Sequence variants of a minibinder against an Actinomycetota protein

The target is an Activator of Hsp90 ATPase homologue 1/2-like C-terminal domain-containing protein from Actinomycetota.

Target sequence: MNTTTTSPEATIVADEKLPIIRVTRDFAATPAQLMRAHLDPELYVRWVGPNGTEATIDVWDVRDGGSWRFVGSGQDGQEYAFRGCFHRIGEDTIVQTFTWEGMPEEVSLETVRFEDLGDGRTRLHGQSLVDSFESRDAWLRSGMEVGVNDGYAKIDQLLTEGAL

Starting binder sequence: GKAEVAAIIRREGAEFLDRLARQPSDDPGHEARIKAAAGSFDFFIKYYLGRPGADPAENLDNFRAFLAYLKRRYLR

Folding the sequences together gives this model.
Amino acid sequence: MNTTTTSPEATIVADEKLPIIRVTRDFAATPAQLMRAHLDPELYVRWVGPNGTEATIDVWDVRDGGSWRFVGSGQDGQEYAFRGCFHRIGEDTIVQTFTWEGMPEEVSLETVRFEDLGDGRTRLHGQSLVDSFESRDAWLRSGMEVGVNDGYAKIDQLLTEGAL
Amino acid sequence: GKAEVAAIIRREGAEFLDRLARQPSDDPGHEARIKAAAGSFDFFIKYYLGRPGADPAENLDNFRAFLAYLKRRYLR
Repeated sequence: MNTTTTSPEATIVADEKLPIIRVTRDFAATPAQLMRAHLDPELYVRWVGPNGTEATIDVWDVRDGGSWRFVGSGQDGQEYAFRGCFHRIGEDTIVQTFTWEGMPEEVSLETVRFEDLGDGRTRLHGQSLVDSFESRDAWLRSGMEVGVNDGYAKIDQLLTEGAL
Repeated sequence: GKAEVAAIIRREGAEFLDRLARQPSDDPGHEARIKAAAGSFDFFIKYYLGRPGADPAENLDNFRAFLAYLKRRYLR
């Protein structure tokens, strides 16, 4: 009744010293629920990407050293593919490489950590390290926040539905 | 408005793609790169500029910054 109709937005900031994008966002979820949302391929495809797009898993080998790949598609058949390797899957942390196949020479190192805030709440801390400040700024200006915020709002919906 | 910005994005994107296609390349990934860039421009128009409430001027600025990066990385 008194709640807003908008989902919380992530805080997305550029680091001043390194070519890093930092993301924070609080969730009404445990770290284990968020780990599952990020690692279970059947859950991941339900939230990743901007609204109106779909994702299909090609490879999803969830272990240190395992590879992953998914294909996103738009309603008019636009396709884009991302791939990488899981470097480290900890209890509350995922470290992986991430590449858009349109620029296969460029790779980012993605770290996400889930900080338990207590009372069933968690703060996501994301870090994307890219190969240059120019690439970092291009990613920020590409509108990446749209896909991030749309995706996190869909995680909120999965939590409300009891799917996590 | 949005229609005007979309036309600008298509024109500036096509110019970049044409320049990239005319560069000599031994890279077997060259054609795939051109197609991926074209797809990203269409995606930007549909899913970022085309969102309800999107600011056309902000989206044009963002596109041009991204395009400038692509030009520096791939054009000679």

All structures and binding outcomes here come from prediction, and none has been measured.

Mutant 1. The starting binder receives D to M at position 61 and A to E at position 65, and predicted affinity falls. Both original residues, in helix 3, contact target R141: D61 through a backbone hydrogen bond and A65 by packing. The mutant has no reliably modelled pose, so contacts cannot explain the loss, and the starting design is retained.

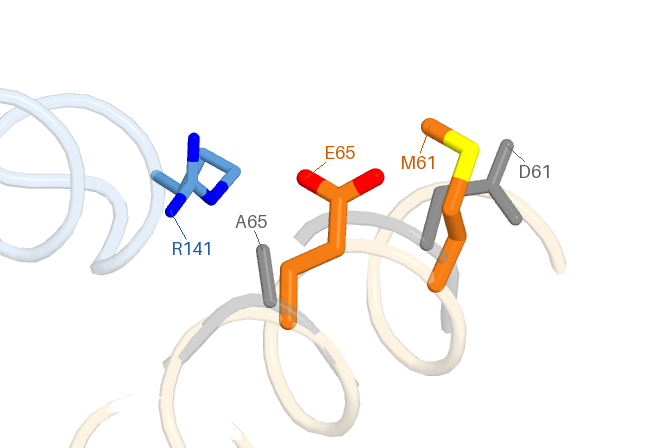
D to M at position 61 and A to E at position 65 beside target R141, with old side chains gray, new ones orange and the target blue. Only one of the repeated predictions is pictured each time, with dashes for its possible hydrogen bonds; only those that persist from model to model count as bonds in the text.

Mutant 2. With S to F at position 40, in helix 2, predicted affinity rises sharply. Serine packs only against target W100, whereas phenylalanine also reaches target S142, and binder F66 gains contact with target M103. The ring probably fills space beside the tryptophan that serine leaves open. This becomes the best design so far.

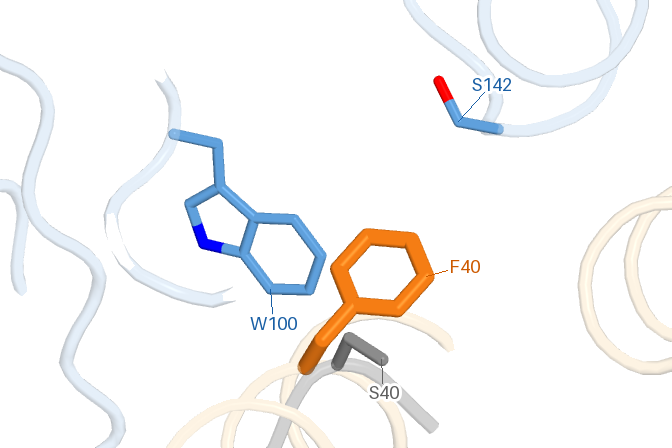
S to F at position 40, with target W100 and S142.

Mutant 3. Combining R to M at position 51 with Y to L at position 69 gives a far poorer predicted binder, which is set aside. Binder R51, in a loop, lies against target V146 and forms a salt bridge with D150. Binder Y69, in helix 3, covers target M103, E134, S135 and A138 and hydrogen-bonds to E106. Neither replacement can make those polar bonds, but the mutant cannot be placed confidently, and the two effects are not separated.

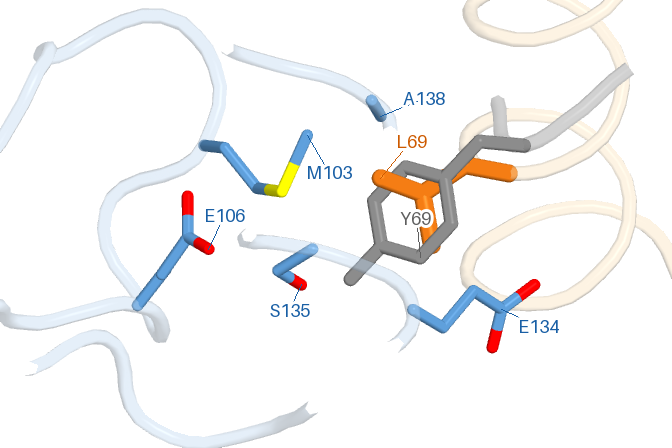
Y to L at position 69, with target M103, E106, E134, S135 and A138.

Mutant 4. The mutant carrying Y to P at position 47 and Y to R at position 48 ranks lower than the best design so far. Binder Y47 touches target G52, T53 and G74 and hydrogen-bonds to the Q75 backbone; proline meets only target P50 and may distort helix 2. Arginine preserves position 48's packing against target G143 and V146 and adds a salt bridge to E145. Proline is the likelier liability, although it is not tested alone. Neither edit is kept.

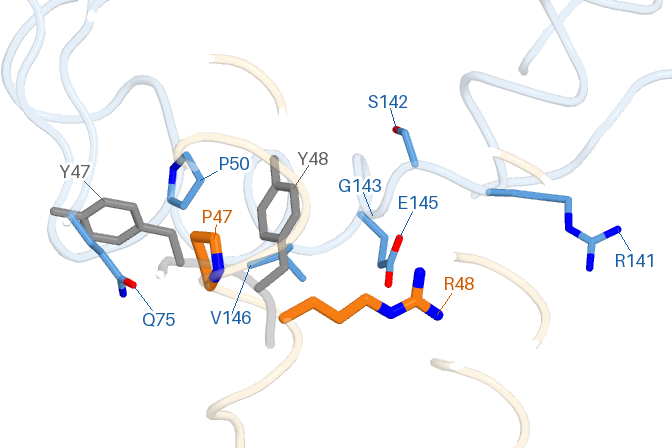
Y to P at position 47 and Y to R at position 48, near target P50, Q75, G143, E145 and V146.

Mutant 5. Y to K at position 48 is predicted to be neutral and is not adopted. Lysine retains contact with target G143 and V146 and pairs with E145. Nearby, binder F43, K46 and Y47 lose contact with target T53, D76 and G74, respectively, while other packing appears, so gains and losses may cancel.

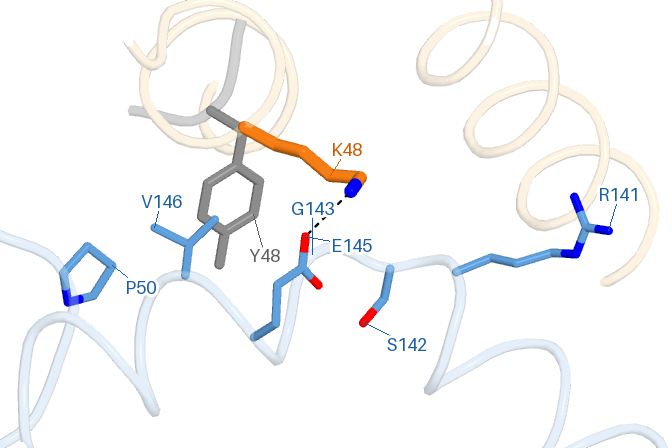
Y to K at position 48, near target G143, E145 and V146.

Mutant 6. R to H at position 33, in helix 2, leaves predicted affinity about the same. Histidine trades a salt bridge with target E105 for packing against G102 and P104 and a hydrogen bond to the G102 backbone. Binder R73 now pairs with target E105, which may also compensate. Arginine stays.

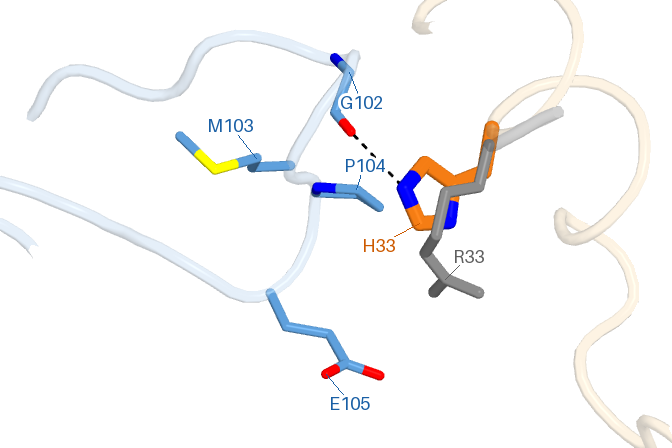
R to H at position 33, with target G102, M103, P104 and E105.

Mutant 7. Together, R to N at position 33 and D to N at position 42 are predicted to be strongly deleterious and are discarded. The first removes the charge that pairs with target E105; the second alters a residue that only grazes target Q78. No dependable pose emerges, and because mutant 6 tolerates losing this arginine, the cause is unclear.

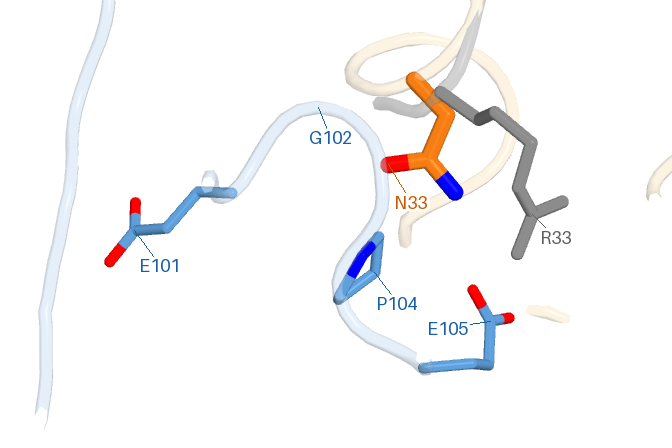
R to N at position 33, with target E101, G102, P104 and E105.

Mutant 8. With R to M at position 51 alone, predicted affinity falls steeply, and arginine is retained. The bound pose becomes uncertain. Methionine could plausibly pack against target V146 but cannot form the salt bridge to D150, suggesting that the charge matters. This edit could suffice to explain mutant 3.

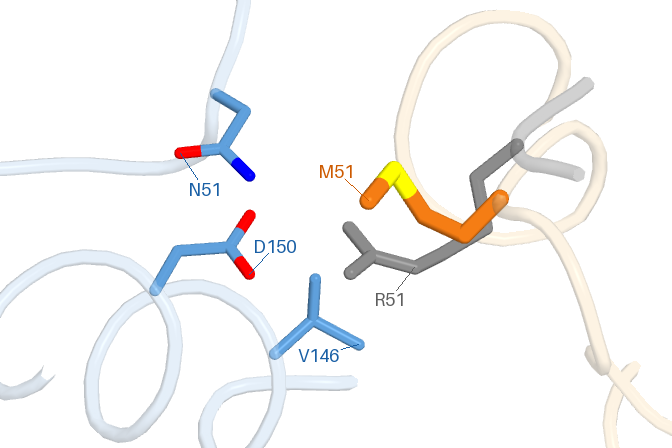
R to M at position 51, with target N51, V146 and D150.

Mutant 9. A to L at position 37 and Y to W at position 69 produce a much better predicted binder. Leucine, in helix 2, reaches target W100, where alanine has no stable contact. Tryptophan keeps tyrosine's packing partners, replaces the hydrogen bond to target E106 with packing, and adds W139. Binder R73 also gains a salt bridge to target E105. Greater burial of nonpolar surface probably helps, though neither edit can be credited separately. Both are carried forward.

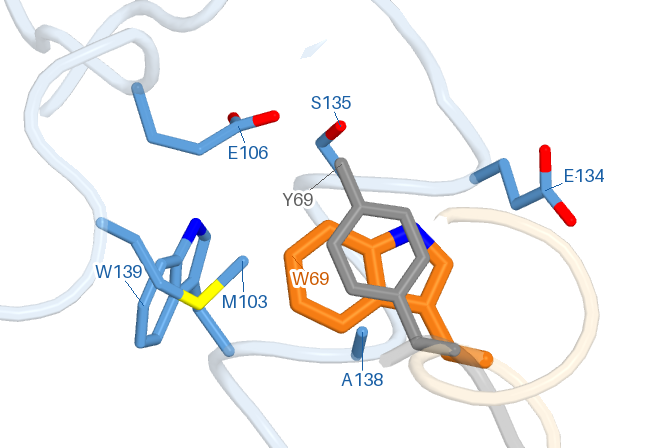
Y to W at position 69, with target M103, E106, E134, S135, A138 and W139.

Mutant 10. After G to D at position 39, in helix 2, the design ranks about level with the best so far. Glycine makes no consistent contact, and aspartate adds only packing against target Q78, apparently too little to matter. The edit is not kept.

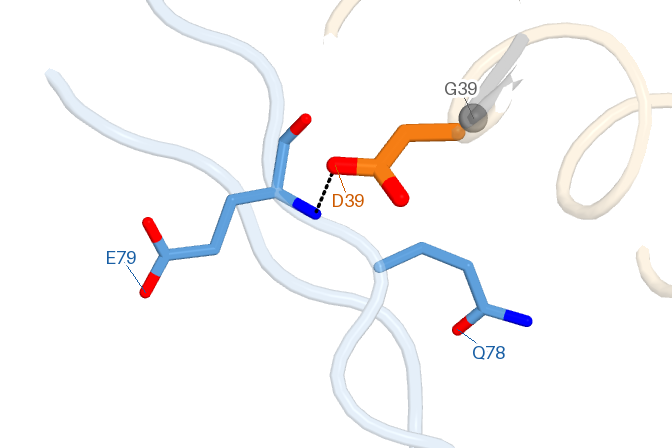
G to D at position 39, with target Q78 and E79.

Mutant 11. When G to D at position 39 accompanies Y to K at position 48, predicted affinity rises. Aspartate again touches target Q78, but now also hydrogen-bonds to the E79 backbone and, through its own backbone, to Y80. Lysine keeps tyrosine's contacts with target G143 and V146, adding S142 and a salt bridge to E145. Each edit is neutral alone, lysine on an earlier design, so they may cooperate in seating helix 2. This becomes the best design so far.

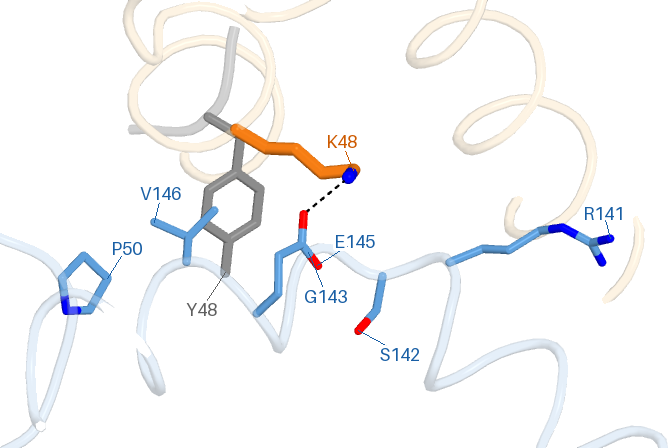
Y to K at position 48, near target S142, G143, E145 and V146.

Mutant 12. D to S at position 39 with W to Y at position 69 is predicted to be deleterious. Serine only brushes the target strand from Q78 to Y80, losing aspartate's hydrogen bonds. Tyrosine recovers the hydrogen bond to target E106 but no longer reaches W139. Either loss could contribute, and both edits are dropped.

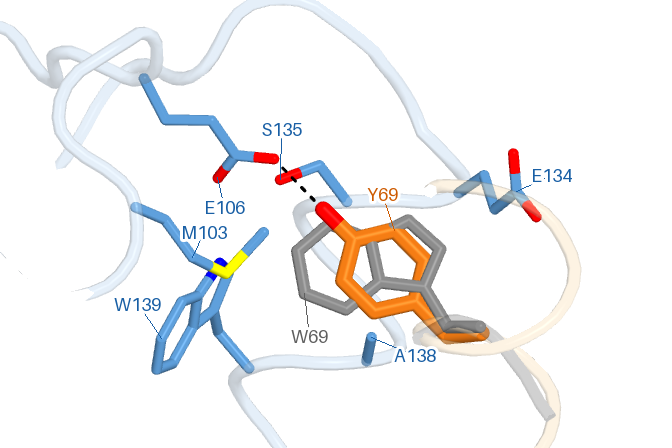
W to Y at position 69, with target M103, E106, E134, S135, A138 and W139.

Mutant 13. With F to M at position 43 and F to W at position 66, the design ranks lower and is set aside. Methionine, in helix 2, keeps target Y80 but exchanges P50 and G143 for Q78. Tryptophan, in helix 3, gains target W100, M103 and a hydrogen bond to the A138 backbone, yet both it and binder W69 lose target W139. The new contacts may come at the expense of better-fitting ones.

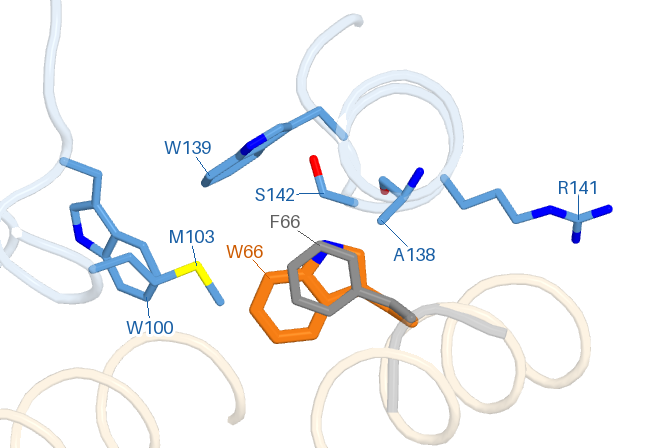
F to W at position 66, near target W100, M103, A138, W139 and S142.

Mutant 14. F to W at position 40 and D to S at position 42 yield a far poorer predicted binder. Tryptophan keeps target W100 and S142, adding W139 and a hydrogen bond to the S142 backbone; serine rests against target Q78, which aspartate scarcely meets. However, binder D39 loses its backbone bond to target Y80, and binder F43 and K48 lose target G143 and S142, respectively. The larger ring may displace helix 2, although serine could share responsibility. Neither edit is kept.

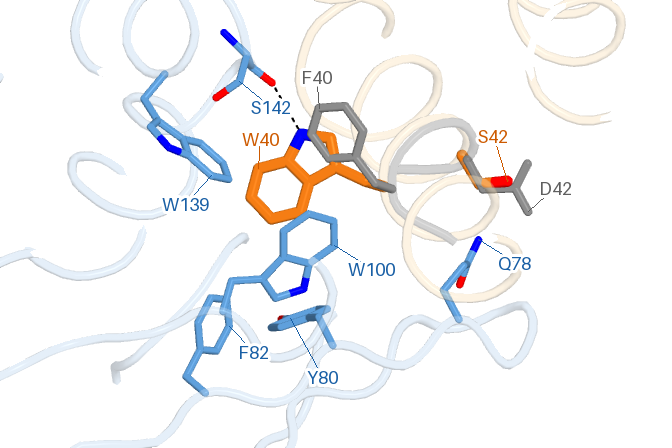
F to W at position 40 and D to S at position 42, near target Q78, Y80, W100, W139 and S142.

Mutant 15. On introducing A to E at position 36 and W to L at position 69, predicted affinity falls sharply. In place of alanine's marginal contacts, glutamate hydrogen-bonds to target W100 and the A81 backbone, but also lies against acidic E101. Leucine loses target E106, S135 and W139, and binder R73 loses its salt bridge to target E105. Reduced packing and charge repulsion are both plausible causes. The pair is discarded.

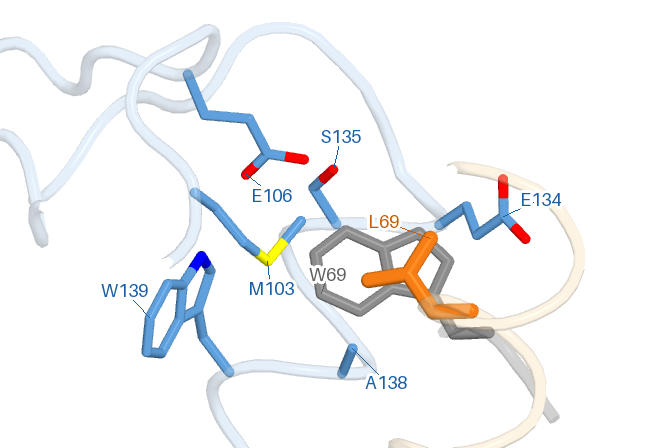
W to L at position 69, with target M103, E106, E134, S135, A138 and W139.

Mutant 16. A to F at position 36 with W to F at position 69 ranks lower and is not retained. Binder F36 spreads across target E79, Y80, A81, E101 and G102, while binder F69 lacks tryptophan's contacts with target E106 and W139. Binder D39 again loses its backbone bond to target Y80, suggesting that bulk at position 36 may disturb helix 2.

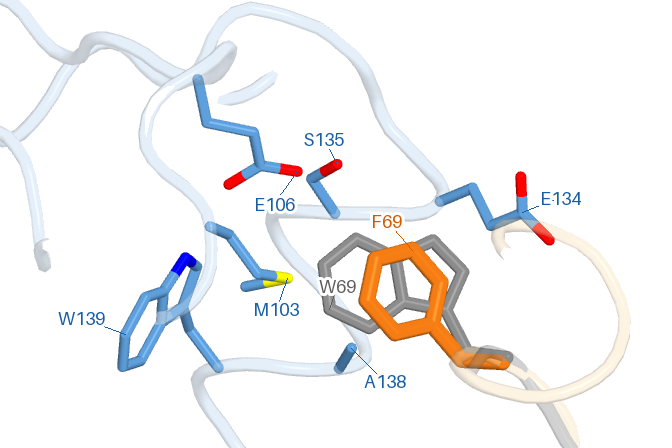
W to F at position 69, with target M103, E106, E134, S135, A138 and W139.

Mutant 17. G to S at position 13 and R to K at position 73 are together predicted to be neutral and are not adopted. Position 13, in helix 1, makes no persistent target contact with either residue. Lysine, in helix 3, preserves arginine's salt bridges to target E105 and E106, so either positive side chain appears adequate.

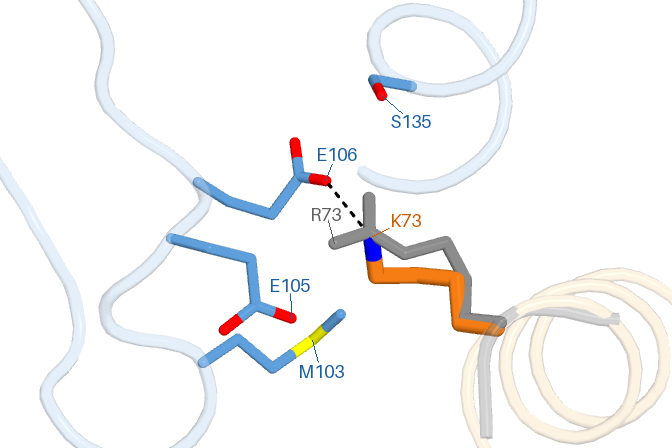
R to K at position 73, with target M103, E105, E106 and S135.

The best design overall is mutant 11, which ranks far higher than the start and has a confidently modelled interface. It carries A to L at position 37, G to D at 39, S to F at 40, Y to K at 48 and Y to W at 69.

Final binder sequence: GKAEVAAIIRREGAEFLDRLARQPSDDPGHEARIKALADFFDFFIKYKLGRPGADPAENLDNFRAFLAWLKRRYLR

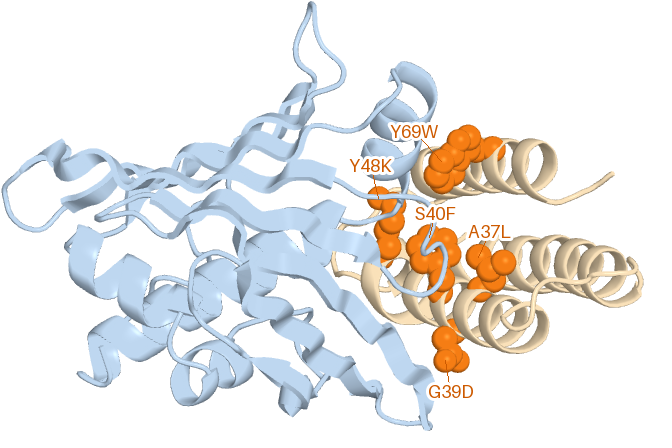
The final complex, with the target pale blue, the binder pale orange and side chains that differ from the start shown as orange spheres.

The predictions favor a nonpolar center on binder helices 2 and 3. Phenylalanine at position 40, against target W100 and S142, is the clearest single gain. Leucine at 37 and tryptophan at 69 are favored as a pair, reaching target W100 and W139, and phenylalanines at 43 and 66 are preferred to the replacements tried together. Around this center, the models favor complementary charges: arginine at 51 for target D150, arginine or lysine at 73 for target E105 and E106, and lysine at 48 for target E145 when accompanied by aspartate at 39 along the target's Q78 to Y80 strand.

The predictions argue most directly against replacing arginine at 51 with uncharged methionine. Proline at 47, smaller residues at 69 and larger ones at 36, 40 or 66 also appear unfavorable, though that evidence comes only from paired edits. Added contacts often fail to raise predicted affinity when existing ones are lost in exchange.